A glycine, the one amino acid without a side chain, sat among leucines and lysines on a helix of the target, a STAS domain-containing protein from Natroniella sulfidigena. Its partner was a 67-residue minibinder. Nothing here was measured, as every structure and outcome came from computation.

Target sequence: MGVEVEKRNSRRVIISPEDKIDLSNSYGFEKKLQAAYEQGYDEIIVDFKDVERIDTSGLGKLLLFYKKLRERNGELQIINLTNDYIKRMFKIIKLNKIIKIEELEN

Starting binder sequence: MKKELKKEVKEDDEEFKEIMKGLEKFLDRTFKKKSKDYKDFKEALKKMQKNNKKWRKEVLKEIEKLQ

This is the structural model for those sequences.
């Protein structure tokens, strides 16, 4: 039996922010991301189901953790991105070219 | 049709630059310049800018092929 090298699976966690990822609550979002990162999760999935608003501070957190995860061969992903305003913003900045976004890659 | 498509590319590029400007301000206000987080964020921004430049070049080239 492989040691234990049976990396059956990367460790995955889903973080589900509330309606806003902005300056008013960006610190809480960052704390959740940092905690998942420190616990060694290889794949962090951010569930945008309830997210109606994101500003540059929220975008900044996504980019920061994308880079941190990539340095250890991990991945940041986005699912349930249904808000049209946020979809357009993410298309303009080509976020889907560096972060896997289910709804923007058919 | 080419003219309209090129206009859209230019407008998207302008909005991209506005968003990058906001992210640069966030970076400068949030992190110490010598910190690892500052460096990591800066590298992410550089990659986004490089990807946008490549995207713009490729899209404009494909638009020129249209009849």
């Amino acid at each position: 039996m492989g040691v234990e090298v049976e990396k059956r699976n990367s460790r995955r966690v889903i973080i589900s922010p509330e309606d806003k990822i902005d300056l008013s609550n960006s610190y809480g979002f960052e704390k959740k991301l940092q905690a998942a990162y420190e616990q060694g999760y290889d794949e962090i999935i951010v569930d945008f189901k309830d997210v109606e608003r994101i500003d540059t501070s929220g975008l900044g957190k996504l980019l920061l953790f994308y880079k941190k995860l990539r340095e250890r061969n991990g991945e940041l992903q986005i699912i349930n991105l249904t808000n049209d305003y946020i979809k357009r913003m993410f298309k303009i900045i080509k976020l889907n070219k560096i972060i896997k976004i289910e709804e923007l890659e058919n | 049709m080419k003219k309209e498509l090129k206009k859209e590319v230019k407008e998207d590029d302008e909005e991209f630059k506005e968003i990058m400007k906001g992210l640069e301000k966030f970076l400068d206000r949030t992190f110490k310049k010598k910190s690892k987080d500052y460096k990591d964020f800066k590298e992410a921004l550089k990659k986004m800018q490089k990807n946008n430049k490549k995207w713009r070049k490729e899209v404009l080239k494909e638009i020129e092929k249209l009849q």

Each variant added binder mutations to the parent sequence, the best design up to that point. The starting design had no reliably predicted position on the target.

The first variant, p.Asp40Glu/p.Met48Asp, was disfavored by the calculation. It lengthened an acid and replaced a hydrophobic side chain with a charged one, both in the binder's second helix. Neither design docked convincingly, so contacts offered no explanation.

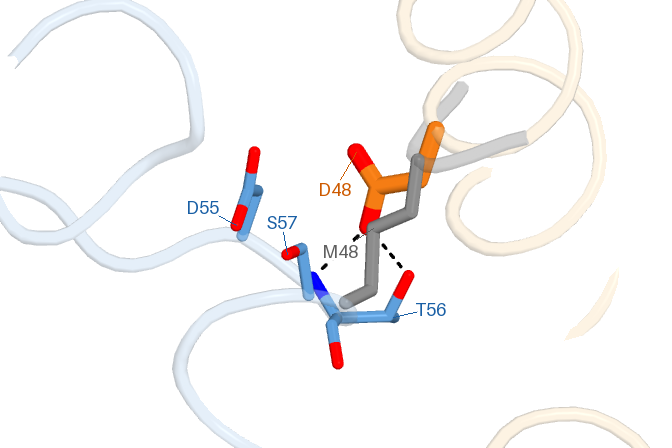
p.Met48Asp near target Asp55, Thr56 and Ser57, with the old binder superposed on the new pose, the old side chain gray, the new one orange and target residues blue. Each close-up shows one of several predicted models, with close polar atoms joined by dashes; the discussion ignores those that don't recur across predictions.

The combination p.Ile19Thr/p.Phe31Ile/p.Lys36Val was predicted to weaken binding. It placed β-branched residues in the first helix, the connecting loop and the second helix, and the binder's placement stayed uncertain.

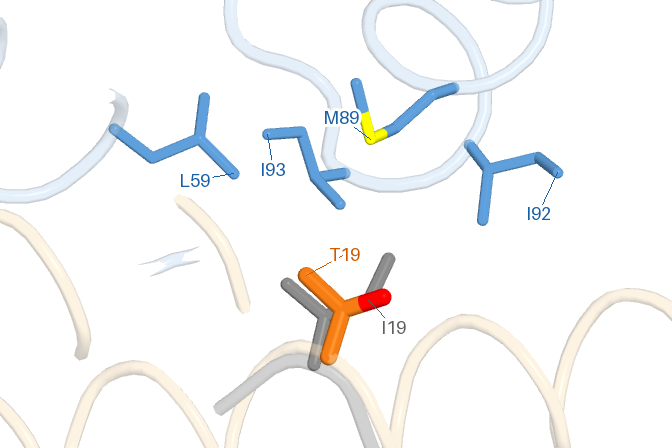
p.Ile19Thr with target Leu59, Met89, Ile92 and Ile93.

The calculation disfavored p.Ile19Phe/p.Asp40Asn. Adding a ring to the first helix while removing a charge from the second produced no trustworthy interface to interpret.

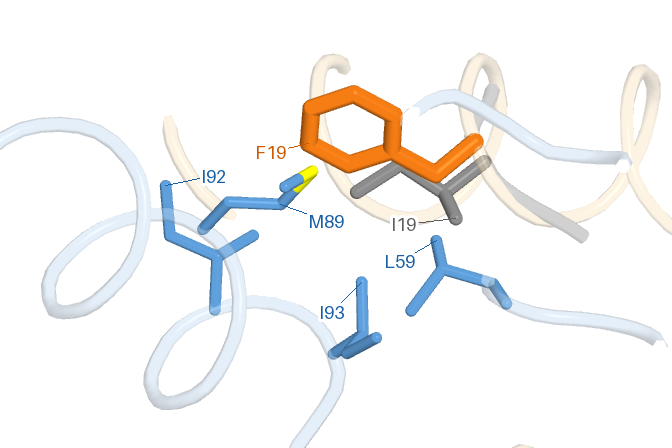
p.Ile19Phe with target Leu59, Met89, Ile92 and Ile93.

With p.Phe41Met/p.Lys47Glu, predicted binding was essentially unchanged. The second helix traded a ring for a flexible chain and had one charge reversed, but the binder remained unsettled.

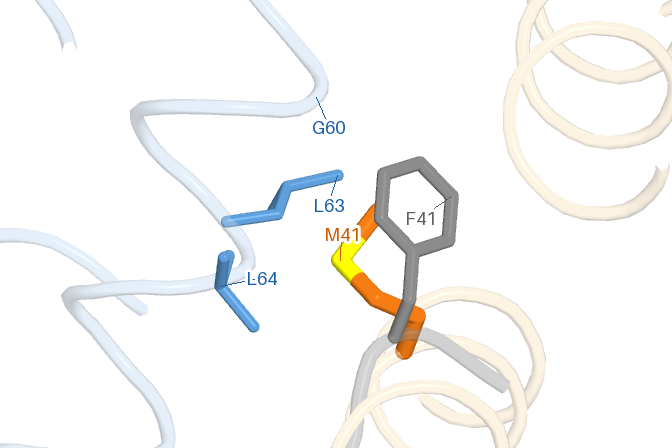
p.Phe41Met with target Gly60, Leu63 and Leu64.

The pair p.Ala44Val/p.Lys47Glu was predicted to strengthen binding greatly, and it became the parent sequence. A well-defined complex appeared, with binder Val44 against target Leu63, Tyr66 and Lys67. Binder Glu47 formed a salt bridge to target Arg70 and rested on Ile98. Valine plausibly filled space that alanine could not, while glutamate suited the basic surroundings. The same charge reversal had accompanied no gain in the previous variant, hinting that valine mattered, though neither mutation was tested alone.

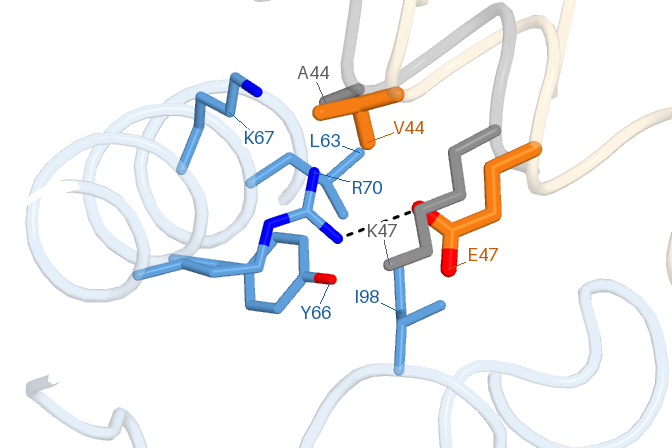
p.Ala44Val/p.Lys47Glu with target Leu63, Tyr66, Lys67, Arg70 and Ile98.

The calculation strongly disfavored p.Asn51Gly. Binder Asn51 had only grazed target Lys97 and Ile98, yet without it the defined pose vanished. Glycine's flexibility may have destabilized the second helix, a cost that such light contacts would not reveal.

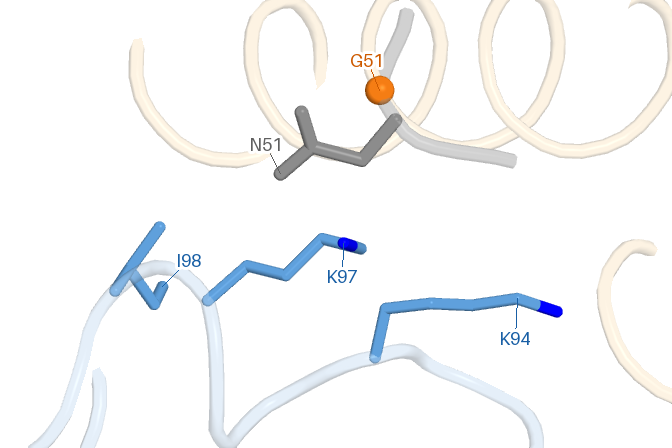
p.Asn51Gly with target Lys94, Lys97 and Ile98.

Weaker binding was predicted for p.Glu15Met/p.Glu47Asp. In the first helix, binder Met15 kept the contact with target Ile92 and added Tyr85 and Met89, but gave up the salt bridge to Arg88, which binder Asp12 took over. Binder Asp47, perhaps too short, held neither Arg70 nor Ile98. Nearby, binder Glu43 lost its salt bridge to target Lys67, and Val44 slipped off Leu63 and Tyr66. Either mutation could have been responsible.

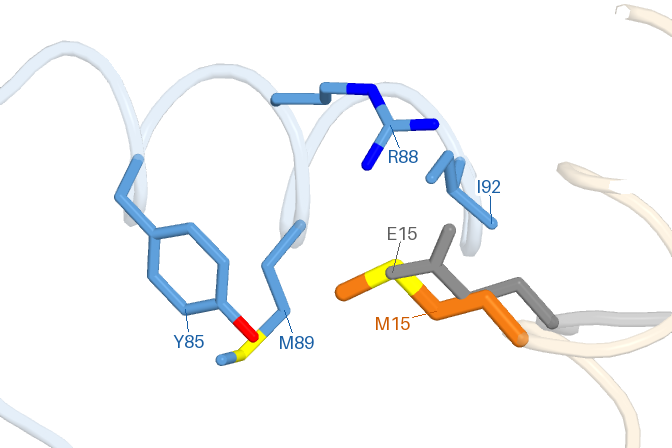
p.Glu15Met with target Tyr85, Arg88, Met89 and Ile92.

The single mutation p.Leu23Ser was disfavored. From the binder's first helix, leucine had nestled against target Thr56, Leu59 and Leu63, whereas serine only brushed the first two. Binder Met20 gained a contact with target Ile93, and Glu47 lost its contact with Ile98. A small polar side chain probably left this hydrophobic patch underfilled.

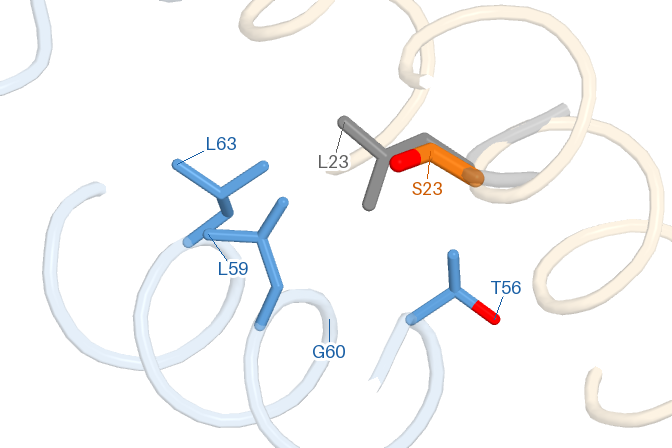
p.Leu23Ser with target Thr56, Leu59, Gly60 and Leu63.

For p.Ile19Met/p.Leu23Ser/p.Arg29Tyr, the calculation predicted much weaker binding, and no reliable pose survived. In the parent sequence, Ile19 had lain on target Ile92 and Ile93, while Arg29 had scarcely reached Ser57. The drop exceeded that for serine alone, suggesting that one or both of the other first-helix mutations added to the cost.

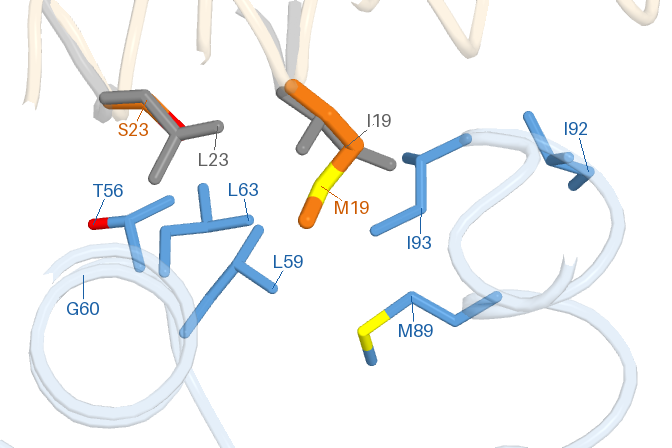
p.Ile19Met/p.Leu23Ser with target Thr56, Leu59, Leu63, Met89, Ile92 and Ile93.

The variant p.Phe26Trp/p.Val44Ile/p.Glu47Lys was predicted to weaken binding. Binder Trp26, in the first helix, covered target Ser57 and Gly60 as phenylalanine had, and Ile44 kept valine's partners. Binder Lys47, however, had no stable partner, as might be expected of a positive charge replacing the acid beside target Arg70. Elsewhere, binder Asp12 paired with target Arg88, and Asn52 lost its hydrogen bond to target Lys94.

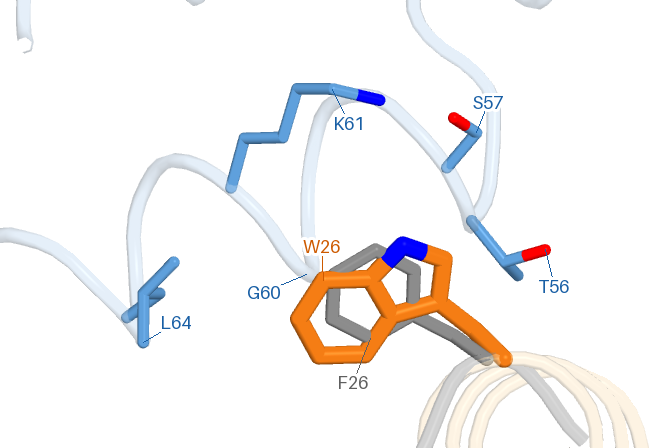
p.Phe26Trp with target Thr56, Ser57, Gly60, Lys61 and Leu64.

On its own, p.Phe26Trp was strongly favored by the calculation and was carried forward. Tryptophan retained the contacts with target Ser57 and Gly60 and extended to Thr56. Glycine leaves a helix backbone exposed, and the broader ring probably covered that flat spot more fully. The preceding loss therefore seemed to stem from one or both accompanying mutations, which had masked a useful change.

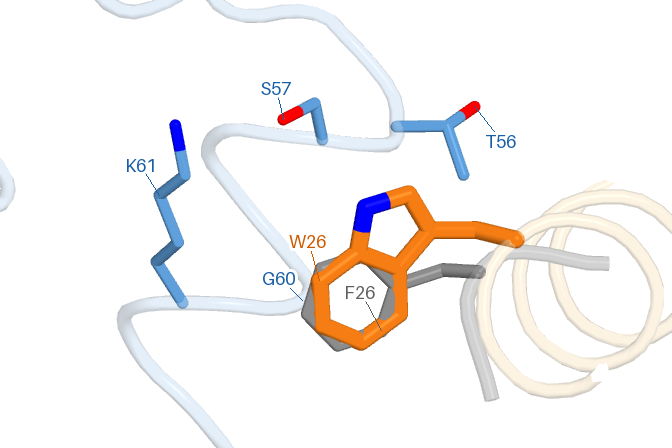
p.Phe26Trp with target Thr56, Ser57, Gly60 and Lys61.

Predicted binding hardly moved with p.Asp12Ser, and the parent sequence was kept. Binder Asp12, early in the first helix, had leaned on target Ile92, while serine made only glancing contact with Ile92 and Lys94. Binder Ile19 also lost touch with Ile92. These contacts apparently contributed little.

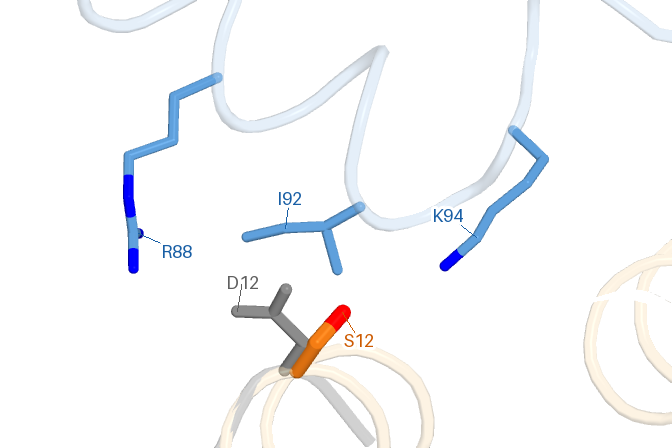
p.Asp12Ser with target Arg88, Ile92 and Lys94.

The triple mutation p.Phe31Tyr/p.Phe41Val/p.Asn51Ile was predicted to strengthen binding and gave the next parent sequence. In the binder's loop, position 31 exchanged packing on target Leu64 for a hydrogen bond to Lys61, plausibly through the new hydroxyl. Binder Val41 touched only Leu64, where phenylalanine had also reached Gly60 and Leu63. Binder Ile51 replaced asparagine's faint contacts with packing on target Lys94 and Lys97, whose long carbon stems can accommodate a hydrophobic neighbor. Binder Met20 gained target Ile93, while Ile19 lost Ile92 and Leu23 lost Leu63. No single mutation could be credited.

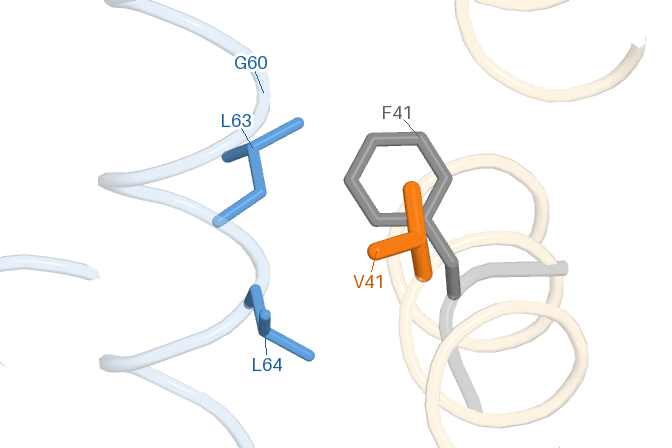
p.Phe41Val with target Gly60, Leu63 and Leu64.

The calculation heavily disfavored p.Ile19Tyr/p.Thr30Tyr/p.Glu47Arg, which shifted the binder into a different pose. Binder position 19 left target Ile93 to hydrogen-bond with Lys61, and position 30 went from grazing Lys61 to lying on Arg70 and Glu71, bonded to the Arg70 backbone. Binder Glu47 had by now been hydrogen-bonding to target Tyr66. Arginine instead bonded to the Ile92 backbone and lay on Ile93 and Lys94, close to that lysine's like charge. The new hydrogen bonds apparently could not make up for the lost arrangement.

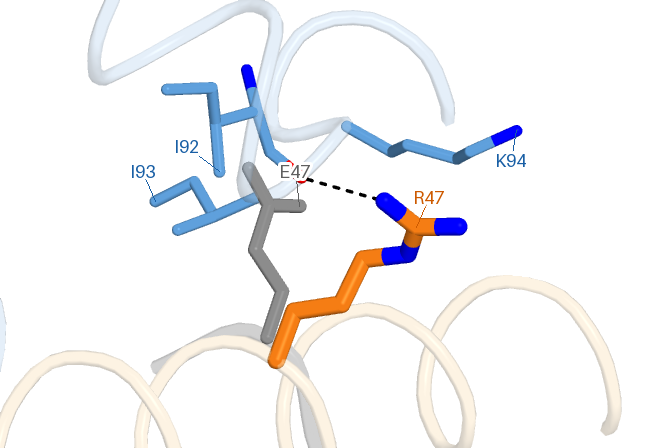
p.Glu47Arg with target Ile92, Ile93 and Lys94, the old binder superposed on the new pose.

The pair p.Glu15Pro/p.Leu23Met was predicted to weaken binding. Binder Pro15 still touched target Ile92 but could not pair with Arg88, and proline may also have strained the helix. Binder Met23 kept leucine's contacts with target Thr56 and Leu59. Binder Leu45 and Met48 gained packing on target Leu63 and Leu95, respectively, while the salt bridges from Asp12 to target Lys94 and from Asp37 to target Lys68 disappeared.

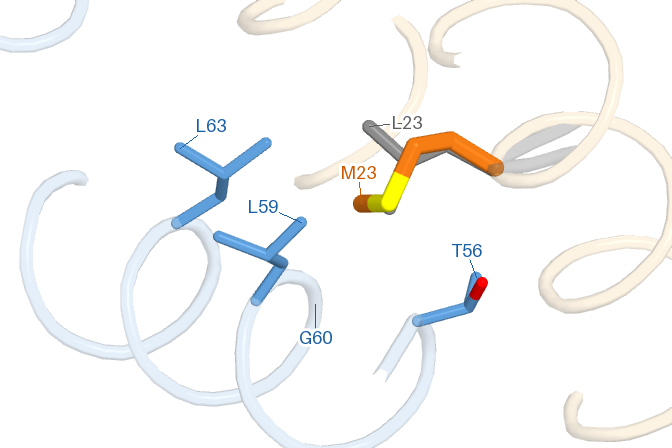
p.Glu15Pro's partner mutation, p.Leu23Met, with target Thr56, Leu59, Gly60 and Leu63.

The calculation was roughly indifferent to p.Met20Trp, which was not kept. The larger first-helix side chain met only target Ile93, just as methionine had. Binder Met48 gained target Leu95, while Asp12 and Asn52 both lost their polar links to target Lys94. Extra bulk here seemed to find nothing more to cover.

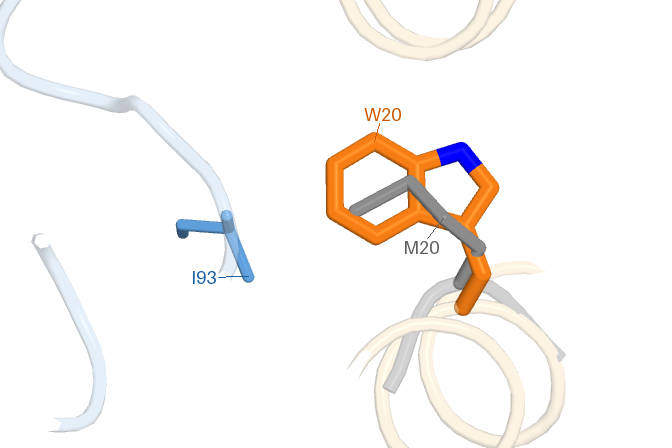
p.Met20Trp with target Ile93.

The best design overall carried p.Phe26Trp/p.Phe31Tyr/p.Phe41Val/p.Ala44Val/p.Lys47Glu/p.Asn51Ile. It was predicted to bind far more strongly than the start, through a confidently modelled interface.

Final binder sequence: MKKELKKEVKEDDEEFKEIMKGLEKWLDRTYKKKSKDYKDVKEVLKEMQKINKKWRKEVLKEIEKLQ

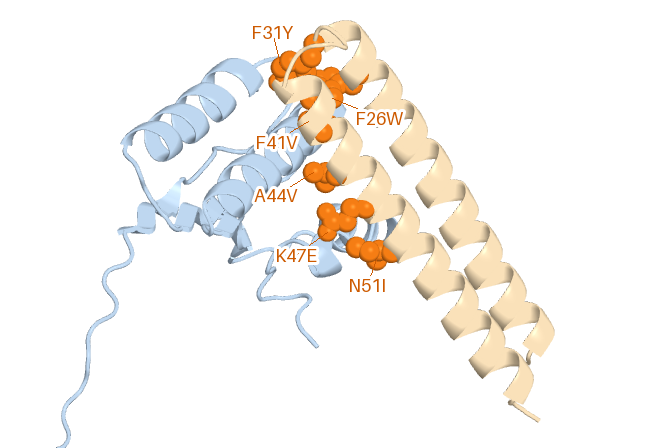
The final complex, with the target pale blue, the binder pale orange and side chains that differ from the start as orange spheres.

The predictions favored two helices laying hydrophobic side chains along this target. The clearest single-position preferences were tryptophan at binder position 26, over target Gly60, and leucine rather than serine at 23, against Thr56 and Leu59. Binder Val44 on target Leu63, Tyr66 and Lys67 was favored together with Glu47, and Tyr31, Val41 and Ile51 were favored as a group. Binder Phe16, Ile19, Met20 and Met48 covered the patch around target Ile93.

Around this core, the modelled interface matched charges, with binder Glu15, Asp37 and Glu43 facing target Arg88, Lys68 and Lys67, and binder Lys36 facing target Glu71. Binder positions 12 and 20 tolerated the substitutions tried. The calculation argued against glycine at 51 and, with less certainty because these came only in combinations, against losing the acid at 15, replacing Ile19, or putting a shorter or positively charged side chain at 47.